# Nanobody substitutions at an Agenet domain interface

The target was an Agenet domain-containing protein from fabids, possibly a single domain of it.

Target sequence: MRFLKNQKVEVCSKEEGFAGSFYEATILNPLYINGNEVFYKVEYKNLLEENETEPLVENVPQNEIRPLPPPLSNESGFSVNELVDVFANDGWWFGRITGKRGSYFSVYFPTTCDHIEYHVSLLRPHQDWVEQKWISYK

Starting nanobody: QVQLQESGGGLVQPGGSLRLSCAASGSTSSIFAMGWYRQAPGKQREPVAISYFLGIPTYAEPVKGRFTISRDNAQNKVYLQMNSLKPEDTAVYYCWLRKPGGRYESWGQGTQVTVSS

The two are predicted to dock like this:
């Protein structure tokens, strides 16, 4: 999979503890290492450098990057048991809806067994990028 | 910048318990992980317990079942409950935090834990 300059993407880090997270970024340029590894310099949308004033820029391996998910209609809202991503900690985190209270939804995170309420504005339908195809569950 | 302030170290007899605390202040948004490392005399600093924003905490093998990490995300605090302490647990314990990205981490000044009879 090749990404283009200025393409909107998400970084799906393989670092311990990042499983199920997606951090929005923009492709700046590719970097080839030893002919076998491809990295991309990316600029993060929501993360800052240590100086807290400039967007974070770093090189990320190609296998930790996916395209930005296509927008999905949510005209019917979200239902219990629906797979979602929650915007939290400046990124998107995979979870499952377990309840609704007005404009707030209880979300279960399988890896921690946490149930946390989030406003509907912090949710999006979950999608997987597998073998260069989007899989939707909505 | 993030500042880390540790407390709770000290001298304890073998089999005893201690609870370490660490508070993060300053630029505390996007904290991905908080945890504890330790450095025994003559050894390199090594991870002890790490609590992630979401996910199951990780523990070094020598401390599994004896140490428990917990986290208060609202107050940006992390705790290490250390039970059944052994002389080999003697070390300076450092609070550590990580933000997303490969370059951002911060360290506390360390707190001495000494386990001796």
């Amino acid at each position: 999979m090749r990404f283009l300059k200025n393409q909107k993407v998400e970084v799906c880090s393989k670092e311990e503890g990042f499983a199920g997270s997606f951090y929005e970024a923009t492709i700046l340029n590719p970097l080839y290492i030893n002919g076998n590894e491809v990295f991309y310099k990316v600029e993060y949308k929501n993360l800052l450098e240590e100086n807290e004033t400039e967007p974070l820029v770093e090189n990320v391996p190609q296998n930790e990057i996916r395209p930005l998910p296509p927008p999905l209609s949510n005209e019917s809202g979200f239902s219990v048991n629906e797979l979602v991503d929650v915007f939290a900690n400046d990124g998107w985190w995979f979870g499952r809806i377990t309840g609704k209270r007005g404009s707030y939804f209880s979300v279960y995170f399988p890896t921690t067994c946490d149930h946390i309420e989030y406003h509907v504005s912090l949710l999006r339908p979950h999608q997987d990028w597998v073998e260069q195809k989007w899989i939707s569950y909505k | 910048q993030v500042q880390l302030q540790e407390s709770g170290g000290g001298l304890v007899q073998p089999g005893g318990s201690l609870r370490l605390s660490c508070a993060a202040s300053g630029s505390t948004s996007s904290i991905f992980a908080m945890g504890w490392y330790r450095q025994a005399p003559g050894k390199q600093r090594e991870p002890v317990a790490i609590s992630y924003f979401l996910g199951i905490p990780t523990y070094a093998e020598p401390v599994k079942g004896r140490f428990t990490i917990s986290r208060d995300n609202a107050q940006n605090k992390v705790y290490l409950q250390m039970n059944s302490l052994k002389p080999e647990d003697t070390a300076v314990y450092y609070c550590w935090l990580r933000k997303p990205g490969g370059r951002y981490e911060s360290w506390g000044q360390g707190t001495q834990v000494t386990v001796s009879s």

The target's site combined acidic residues (including Glu15, Glu16, Glu50, Glu52, Glu58 and Asp90) with hydrophobic ones (including Phe18, Leu47, Trp93 and Phe109). The nanobody binder met it through loops CDR1, CDR2 and CDR3. Numbering is sequential along each chain, rather than by an antibody scheme.

All structures and binding effects were computed, and none was tested experimentally. Each mutant was made from, and compared with, the baseline: the best design so far.

## Mutant 1: S27K, G101A, Y104G

With S27K, G101A and Y104G, the nanobody likely ranked below the baseline as a binder. Originally, binder Ser27 and Tyr104 had rested against target Glu52 and Glu50, respectively, while Gly101 grazed target Leu56 and Glu58. The mutant could not be placed reliably, leaving the cause unresolved.

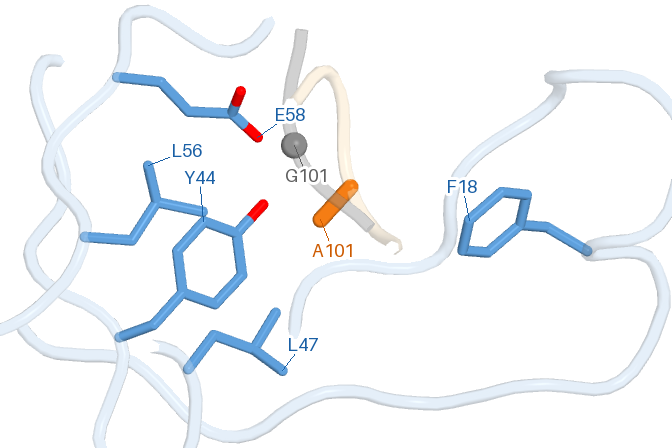
G101A (old side chain gray, new orange) near target Leu56 and Glu58 (blue). Throughout, dashed lines are the polar contacts of just the one model drawn; the description keeps to bonds found in a majority of the models.

## Mutant 2: I31R, Y104W

The predicted effect of I31R and Y104W was strongly unfavorable for binding. Binder Ile31 had hydrogen-bonded through its backbone to target Asn89, and Tyr104 had touched target Glu50. The larger side chains may have fitted poorly, but no dependable structure emerged to check this.

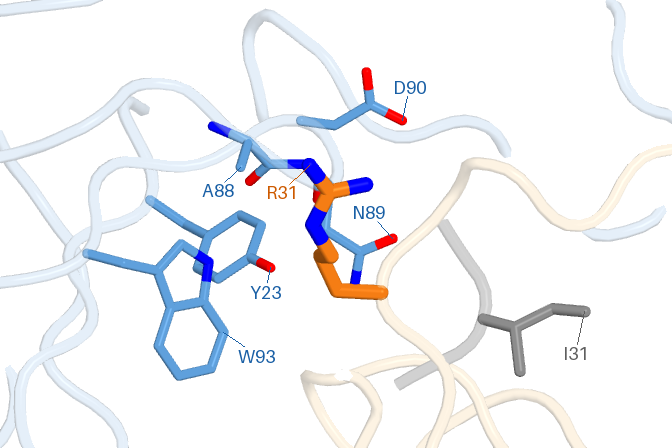
I31R, overlaid on the earlier design's pose, near target Tyr23, Asn89 and Trp93.

## Mutant 3: F32I, Y104L

Upon F32I and Y104L, the complex was expected to form about as readily, and the baseline stayed. Binder Ile32 retained packing with target Phe18 and Trp93 but not Gly17, and Leu104 still met target Glu50. A backbone hydrogen bond appeared between binder Ile56 and target Thr111. Neither of the replaced rings seemed essential.

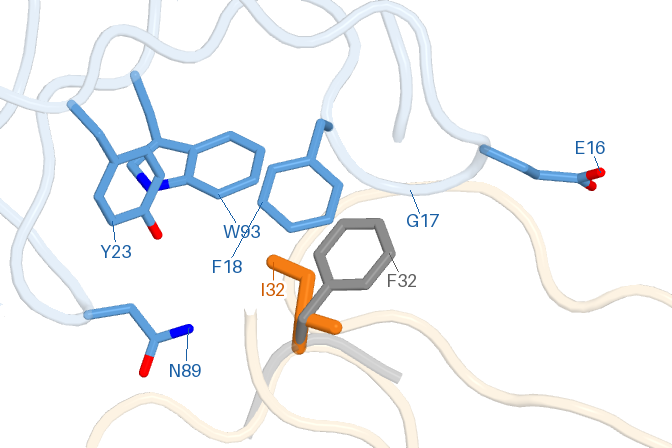
F32I beside target Gly17, Phe18 and Trp93.

## Mutant 4: F32N, L54M, Y104R

For F32N, L54M and Y104R, the computed verdict was strongly stabilizing, and this mutant became the baseline. In CDR1, Asn32 gave up target Trp93, kept Phe18 and hydrogen-bonded to the Gly17 backbone. In CDR2, Met54 covered target Trp93, Phe109 and Thr112, as leucine had. In CDR3, Arg104 traded packing on target Glu50 for contact with Leu56 and a hydrogen bond to the Leu48 backbone.

Binder Ser29 and Arg98 also gained hydrogen bonds, to target Glu52 and the Glu16 backbone respectively. Hydrogen-bond donors and positive charge plausibly suited this acidic surface, although no substitution could be credited alone.

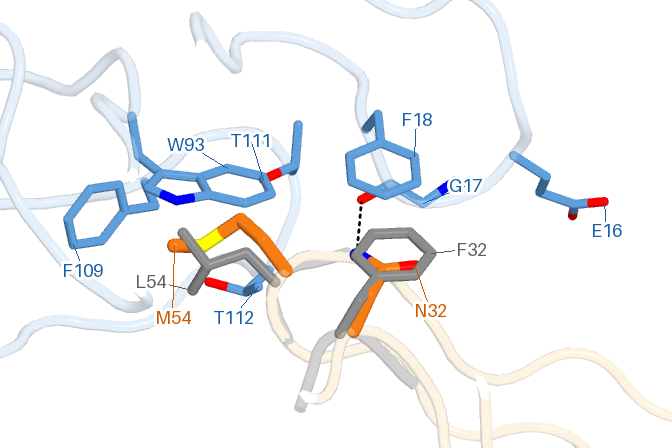
L54M and F32N with target Gly17, Phe18, Trp93 and Phe109.

## Mutant 5: S30T, Y52I

Modeling indicated that S30T and Y52I weakened the interface. Binder Thr30 kept serine's hydrogen bond to target Asp90 and added packing, but Ile52 lost tyrosine's contact with target Glu16. Despite gains elsewhere in CDR1, the bonds to the target's Glu16 and Gly17 backbone disappeared, suggesting a looser hold on that loop.

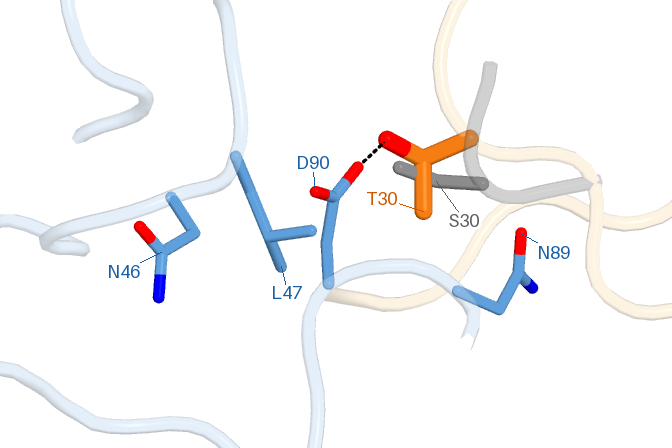
S30T beside target Leu47, Asn89 and Asp90.

## Mutant 6: I31L, N32S

With I31L and N32S, predicted binding fell far below the baseline. Binder Ile31 and Asn32 had hydrogen-bonded to target Asn89 and Gly17. Altered branching or a shorter polar side chain may have disturbed CDR1, but the mutant's placement was too uncertain to tell.

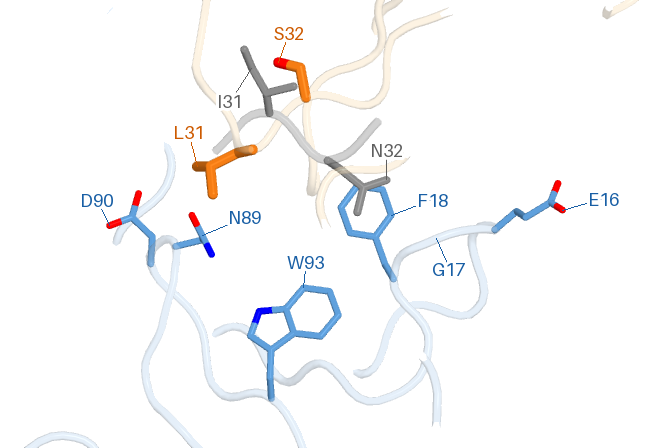
N32S and I31L near target Gly17, Phe18 and Asn89.

## Mutant 7: S30D, F53M, G55N

The computed effect of S30D, F53M and G55N was highly unfavorable for binding. No trustworthy arrangement was found. Binder Asp30 might have been repelled by target Asp90, serine's former partner, while Met53 removed a ring from target Ala88, Asn89 and Trp93. Binder Gly55 had made only glancing contact.

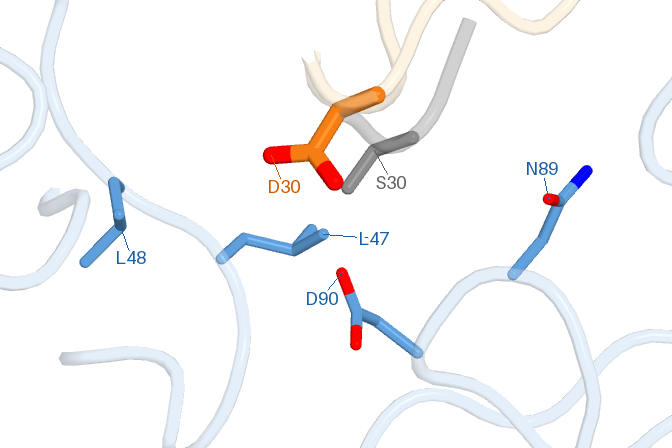
S30D near target Asn89 and Asp90.

## Mutant 8: M54G, G55D, T58L

Upon M54G, G55D and T58L, the complex was predicted to form far less readily. Binder Gly54 lost methionine's packing against target Trp93, Phe109 and Thr112, Asp55 only brushed target Thr112, and position 58 still made no lasting contact. The bond from binder Asn32 to target Gly17 also vanished. Lost hydrophobic burial and added negative charge were both plausible causes.

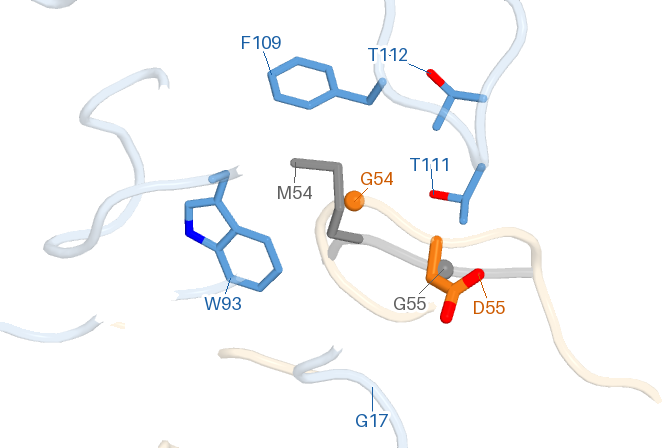
M54G and G55D near target Trp93, Phe109 and Thr112.

## Mutant 9: N32V, G55Q, R104L

For N32V, G55Q and R104L, the modeled verdict was roughly neutral for binding, so the baseline stood. Binder Val32 and Leu104 kept their packing on target Phe18 and Leu56 but lost their predecessors' hydrogen bonds, and binder Ser29 and Arg98 lost bonds too. New ones may have compensated: binder Gln55 reached target Glu16 and the Gly17 backbone, and the Met54 backbone bonded to target Thr111.

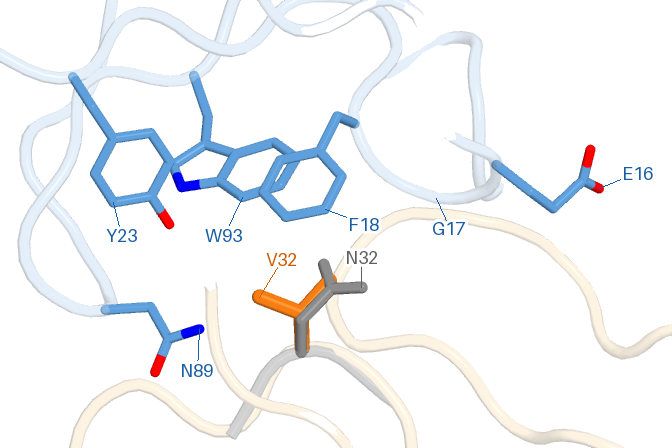
N32V beside target Gly17 and Phe18.

## Mutant 10: N32L, G55A

Modeling suggested that N32L and G55A left the interface about as strong, and the baseline was kept. Binder Leu32 packed against target Gly17, Phe18 and Trp93, apparently a workable alternative to asparagine's hydrogen bond. Binder Ala55 remained peripheral. Elsewhere, a bond to target Thr111 appeared as one to Glu16 disappeared.

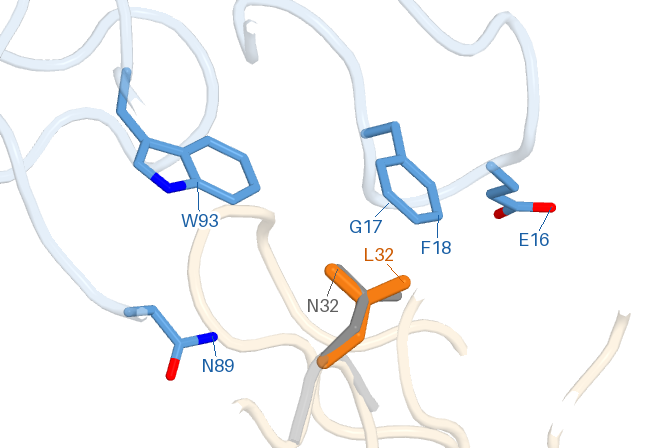
N32L with target Gly17, Phe18 and Trp93.

## Mutant 11: Y52N, F53Y, G55T

With Y52N, F53Y and G55T, the nanobody was predicted to rank below the baseline. Binder Tyr53 preserved phenylalanine's contacts and Thr55 reached target Gly17, but Asn52 no longer touched target Glu16. As with Y52I, removing the ring may have cost useful packing.

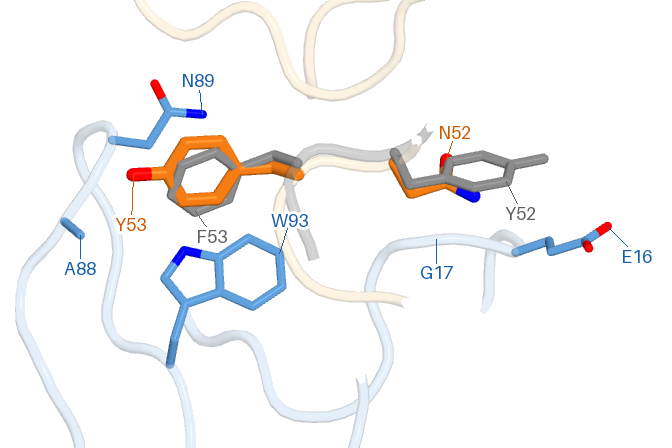
F53Y and Y52N near target Glu16, Gly17, Asn89 and Trp93.

## Mutant 12: S30A, F53D

The expected effect of S30A and F53D on binding was sharply unfavorable. Binder Ala30 lacked the hydroxyl that had bonded to target Asp90, and Asp53 put a charge where a ring had met target Ala88 and Trp93. Either could have mattered, but the modeled complex was unreliable.

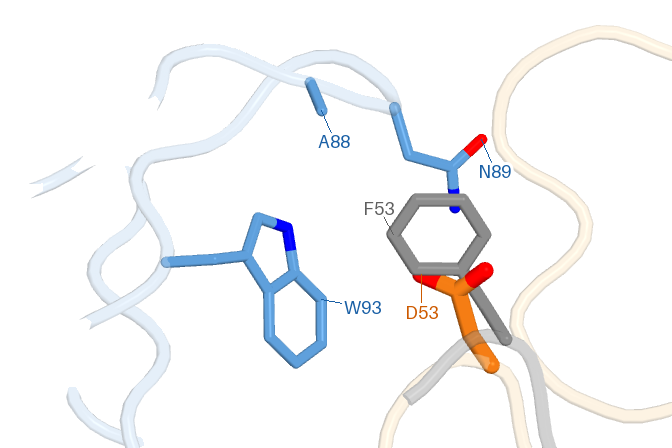
F53D, overlaid on the earlier design's pose, near target Ala88, Asn89 and Trp93.

## Mutant 13: Y52F, G102R

Upon Y52F and G102R, the complex was predicted to form more readily, and both substitutions entered the baseline. Binder Phe52 still lay against target Glu16 and Gly17, so the hydroxyl seemed dispensable. Binder Arg102 preserved glycine's backbone hydrogen bond to target Glu58, and Arg98 gained packing on target Phe18. Contacts at the substituted positions did not explain the gain, though extra positive charge may have helped.

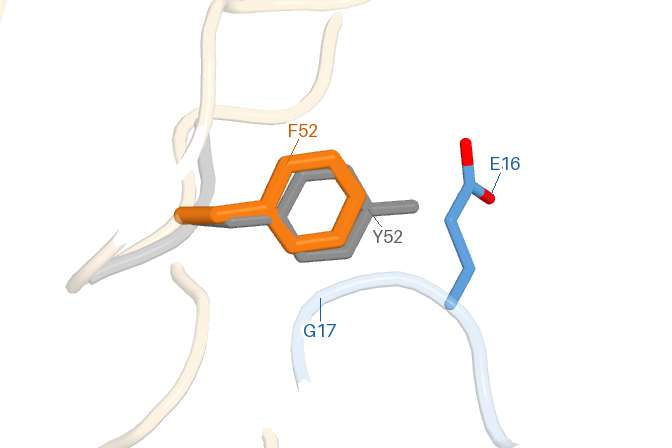
Y52F beside target Glu16 and Gly17.

## Mutant 14: N32F, P100R

For N32F and P100R, the computed verdict was strongly destabilizing. Binder Asn32 had by now touched only target Phe18, and Phe32 added target Gly17. Binder Arg100 gained a salt bridge to target Glu58 and a hydrogen bond to Tyr44, but lost proline's packing on target Tyr23. Binder Arg98 lost its contacts with target Glu16 and Phe18. Proline's rigidity may have organized CDR3, although the two substitutions were not separated.

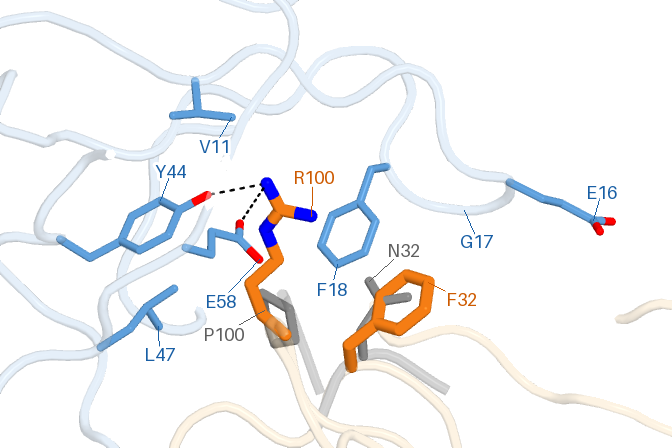
P100R and N32F near target Phe18, Tyr44, Leu47 and Glu58.

## Mutant 15: S30F, I56Q, G101L

Modeling indicated that S30F, I56Q and G101L greatly weakened the interface. Binder Phe30 lost the hydrogen bond to target Asp90, and Gln56 lost the backbone pairing with target Thr111. Binder Leu101 gained packing on target Phe18, Tyr44 and Leu47, yet binder Ile31 lost its bond to target Asn89 and Phe53 left target Trp93. The added bulk may have displaced the loops.

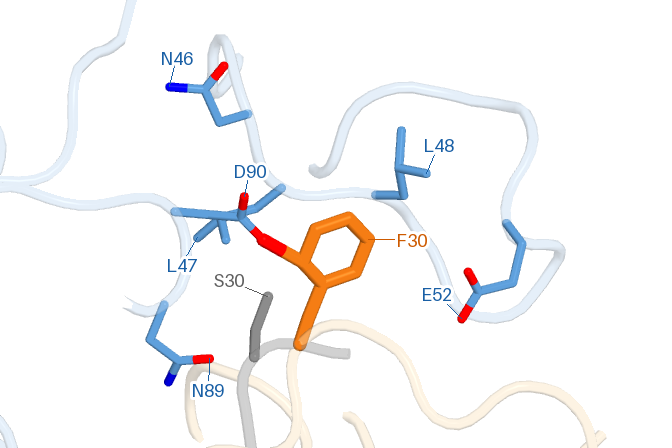
S30F near target Leu48, Asn89 and Asp90.

## Mutant 16: G55A, T58R

The predicted effect of G55A and T58R was favorable for binding, and both were carried forward. Binder Thr58 had scarcely reached target Glu16, whereas the longer, positive Arg58 packed against it and formed a salt bridge. Binder Ala55 stayed marginal, while the Met54 backbone bonded to target Thr111. That bond had also accompanied G55A in neutral mutant 10, making the salt bridge the likelier, though unisolated, contributor.

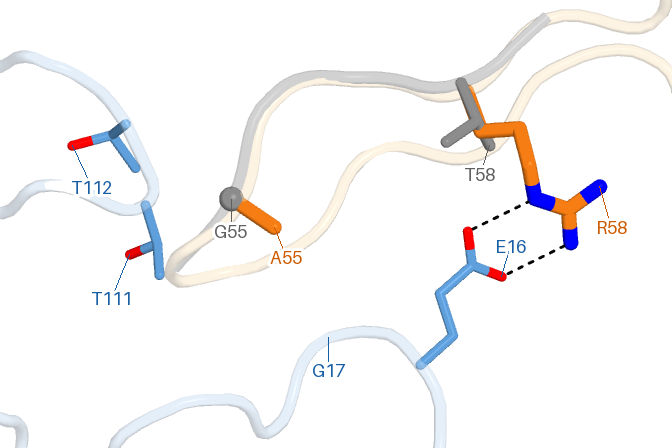
G55A and T58R near target Glu16, Gly17 and Thr111.

## Mutant 17: S29G, S30L, F52Y

With S29G, S30L and F52Y, predicted binding ranked far below the baseline. Binder Gly29 and Leu30 lost the serines' hydrogen bonds to target Glu52 and Asp90. Binder Lys99 also lost its salt bridge to target Glu52, and Pro100 left target Phe18. A new hydrogen bond from binder Tyr52 to target Glu16 apparently could not compensate.

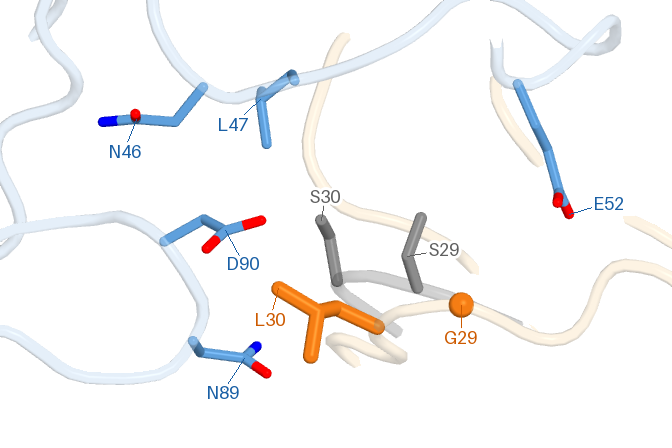
S30L and S29G near target Glu52, Asn89 and Asp90.

## Mutant 18: S29F, S30R, G101S

Upon S29F, S30R and G101S, the complex was expected to form much less readily. Its geometry remained uncertain. Binder Gly101 had only skimmed the surface, while the two serines had bonded to target Glu52 and Asp90. Crowding in CDR1 may have outweighed any attraction from arginine's charge.

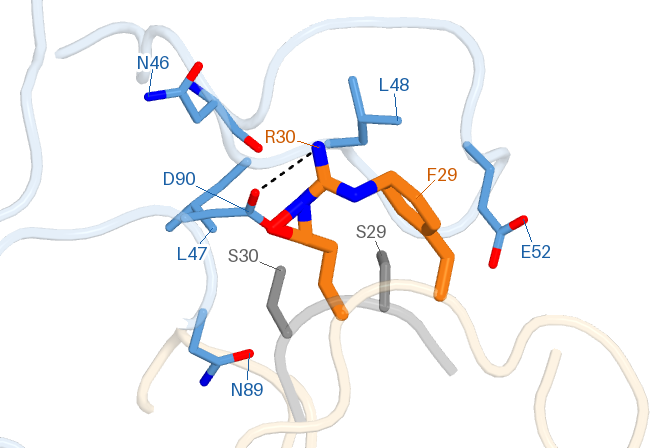
S30R and S29F near target Leu47, Glu52 and Asp90.

## The final design and the target's preferences

Mutant 16 was the best design overall, with predicted binding far better than the start. It carried F32N, Y52F, L54M, G55A, T58R, G102R and Y104R.

Final sequence: QVQLQESGGGLVQPGGSLRLSCAASGSTSSINAMGWYRQAPGKQREPVAISFFMAIPRYAEPVKGRFTISRDNAQNKVYLQMNSLKPEDTAVYYCWLRKPGRRRESWGQGTQVTVSS

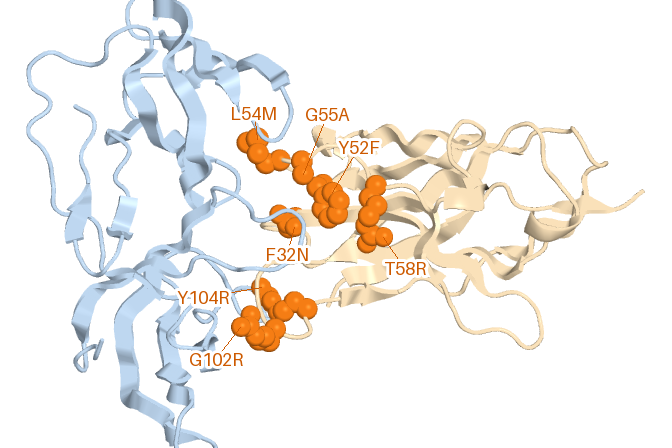
The final complex, with the target pale blue, the binder pale orange and side chains that differ from the start as orange spheres.

The predictions favored positive side chains within reach of the target's glutamates. In the final model, binder Arg58, Lys99, Arg102 and Arg104 formed salt bridges with target Glu16, Glu52, Glu64 and Glu50, respectively. Charge alone was insufficient, since mutants with arginine at binder position 30, 31 or 100 fared far worse.

In CDR2, the models favored an aromatic ring at 52 against target Glu16 and Gly17, hydrophobic Phe53 and Met54 over target Trp93, and Ile56 paired by its backbone with target Thr111. In CDR3, they favored Pro100 against target Phe18, Tyr23 and Leu47.

In CDR1, they favored keeping Ile31 and the small hydrogen-bonding serines at 29 and 30. Every mutant replacing Ser30 ranked lower, although each carried other substitutions. Binder position 32 was more permissive, accepting asparagine or aliphatic side chains against target Phe18. Overall, the predictions argued against adding acidic residues, crowding the CDR1 serines or stripping hydrophobic side chains from CDR2.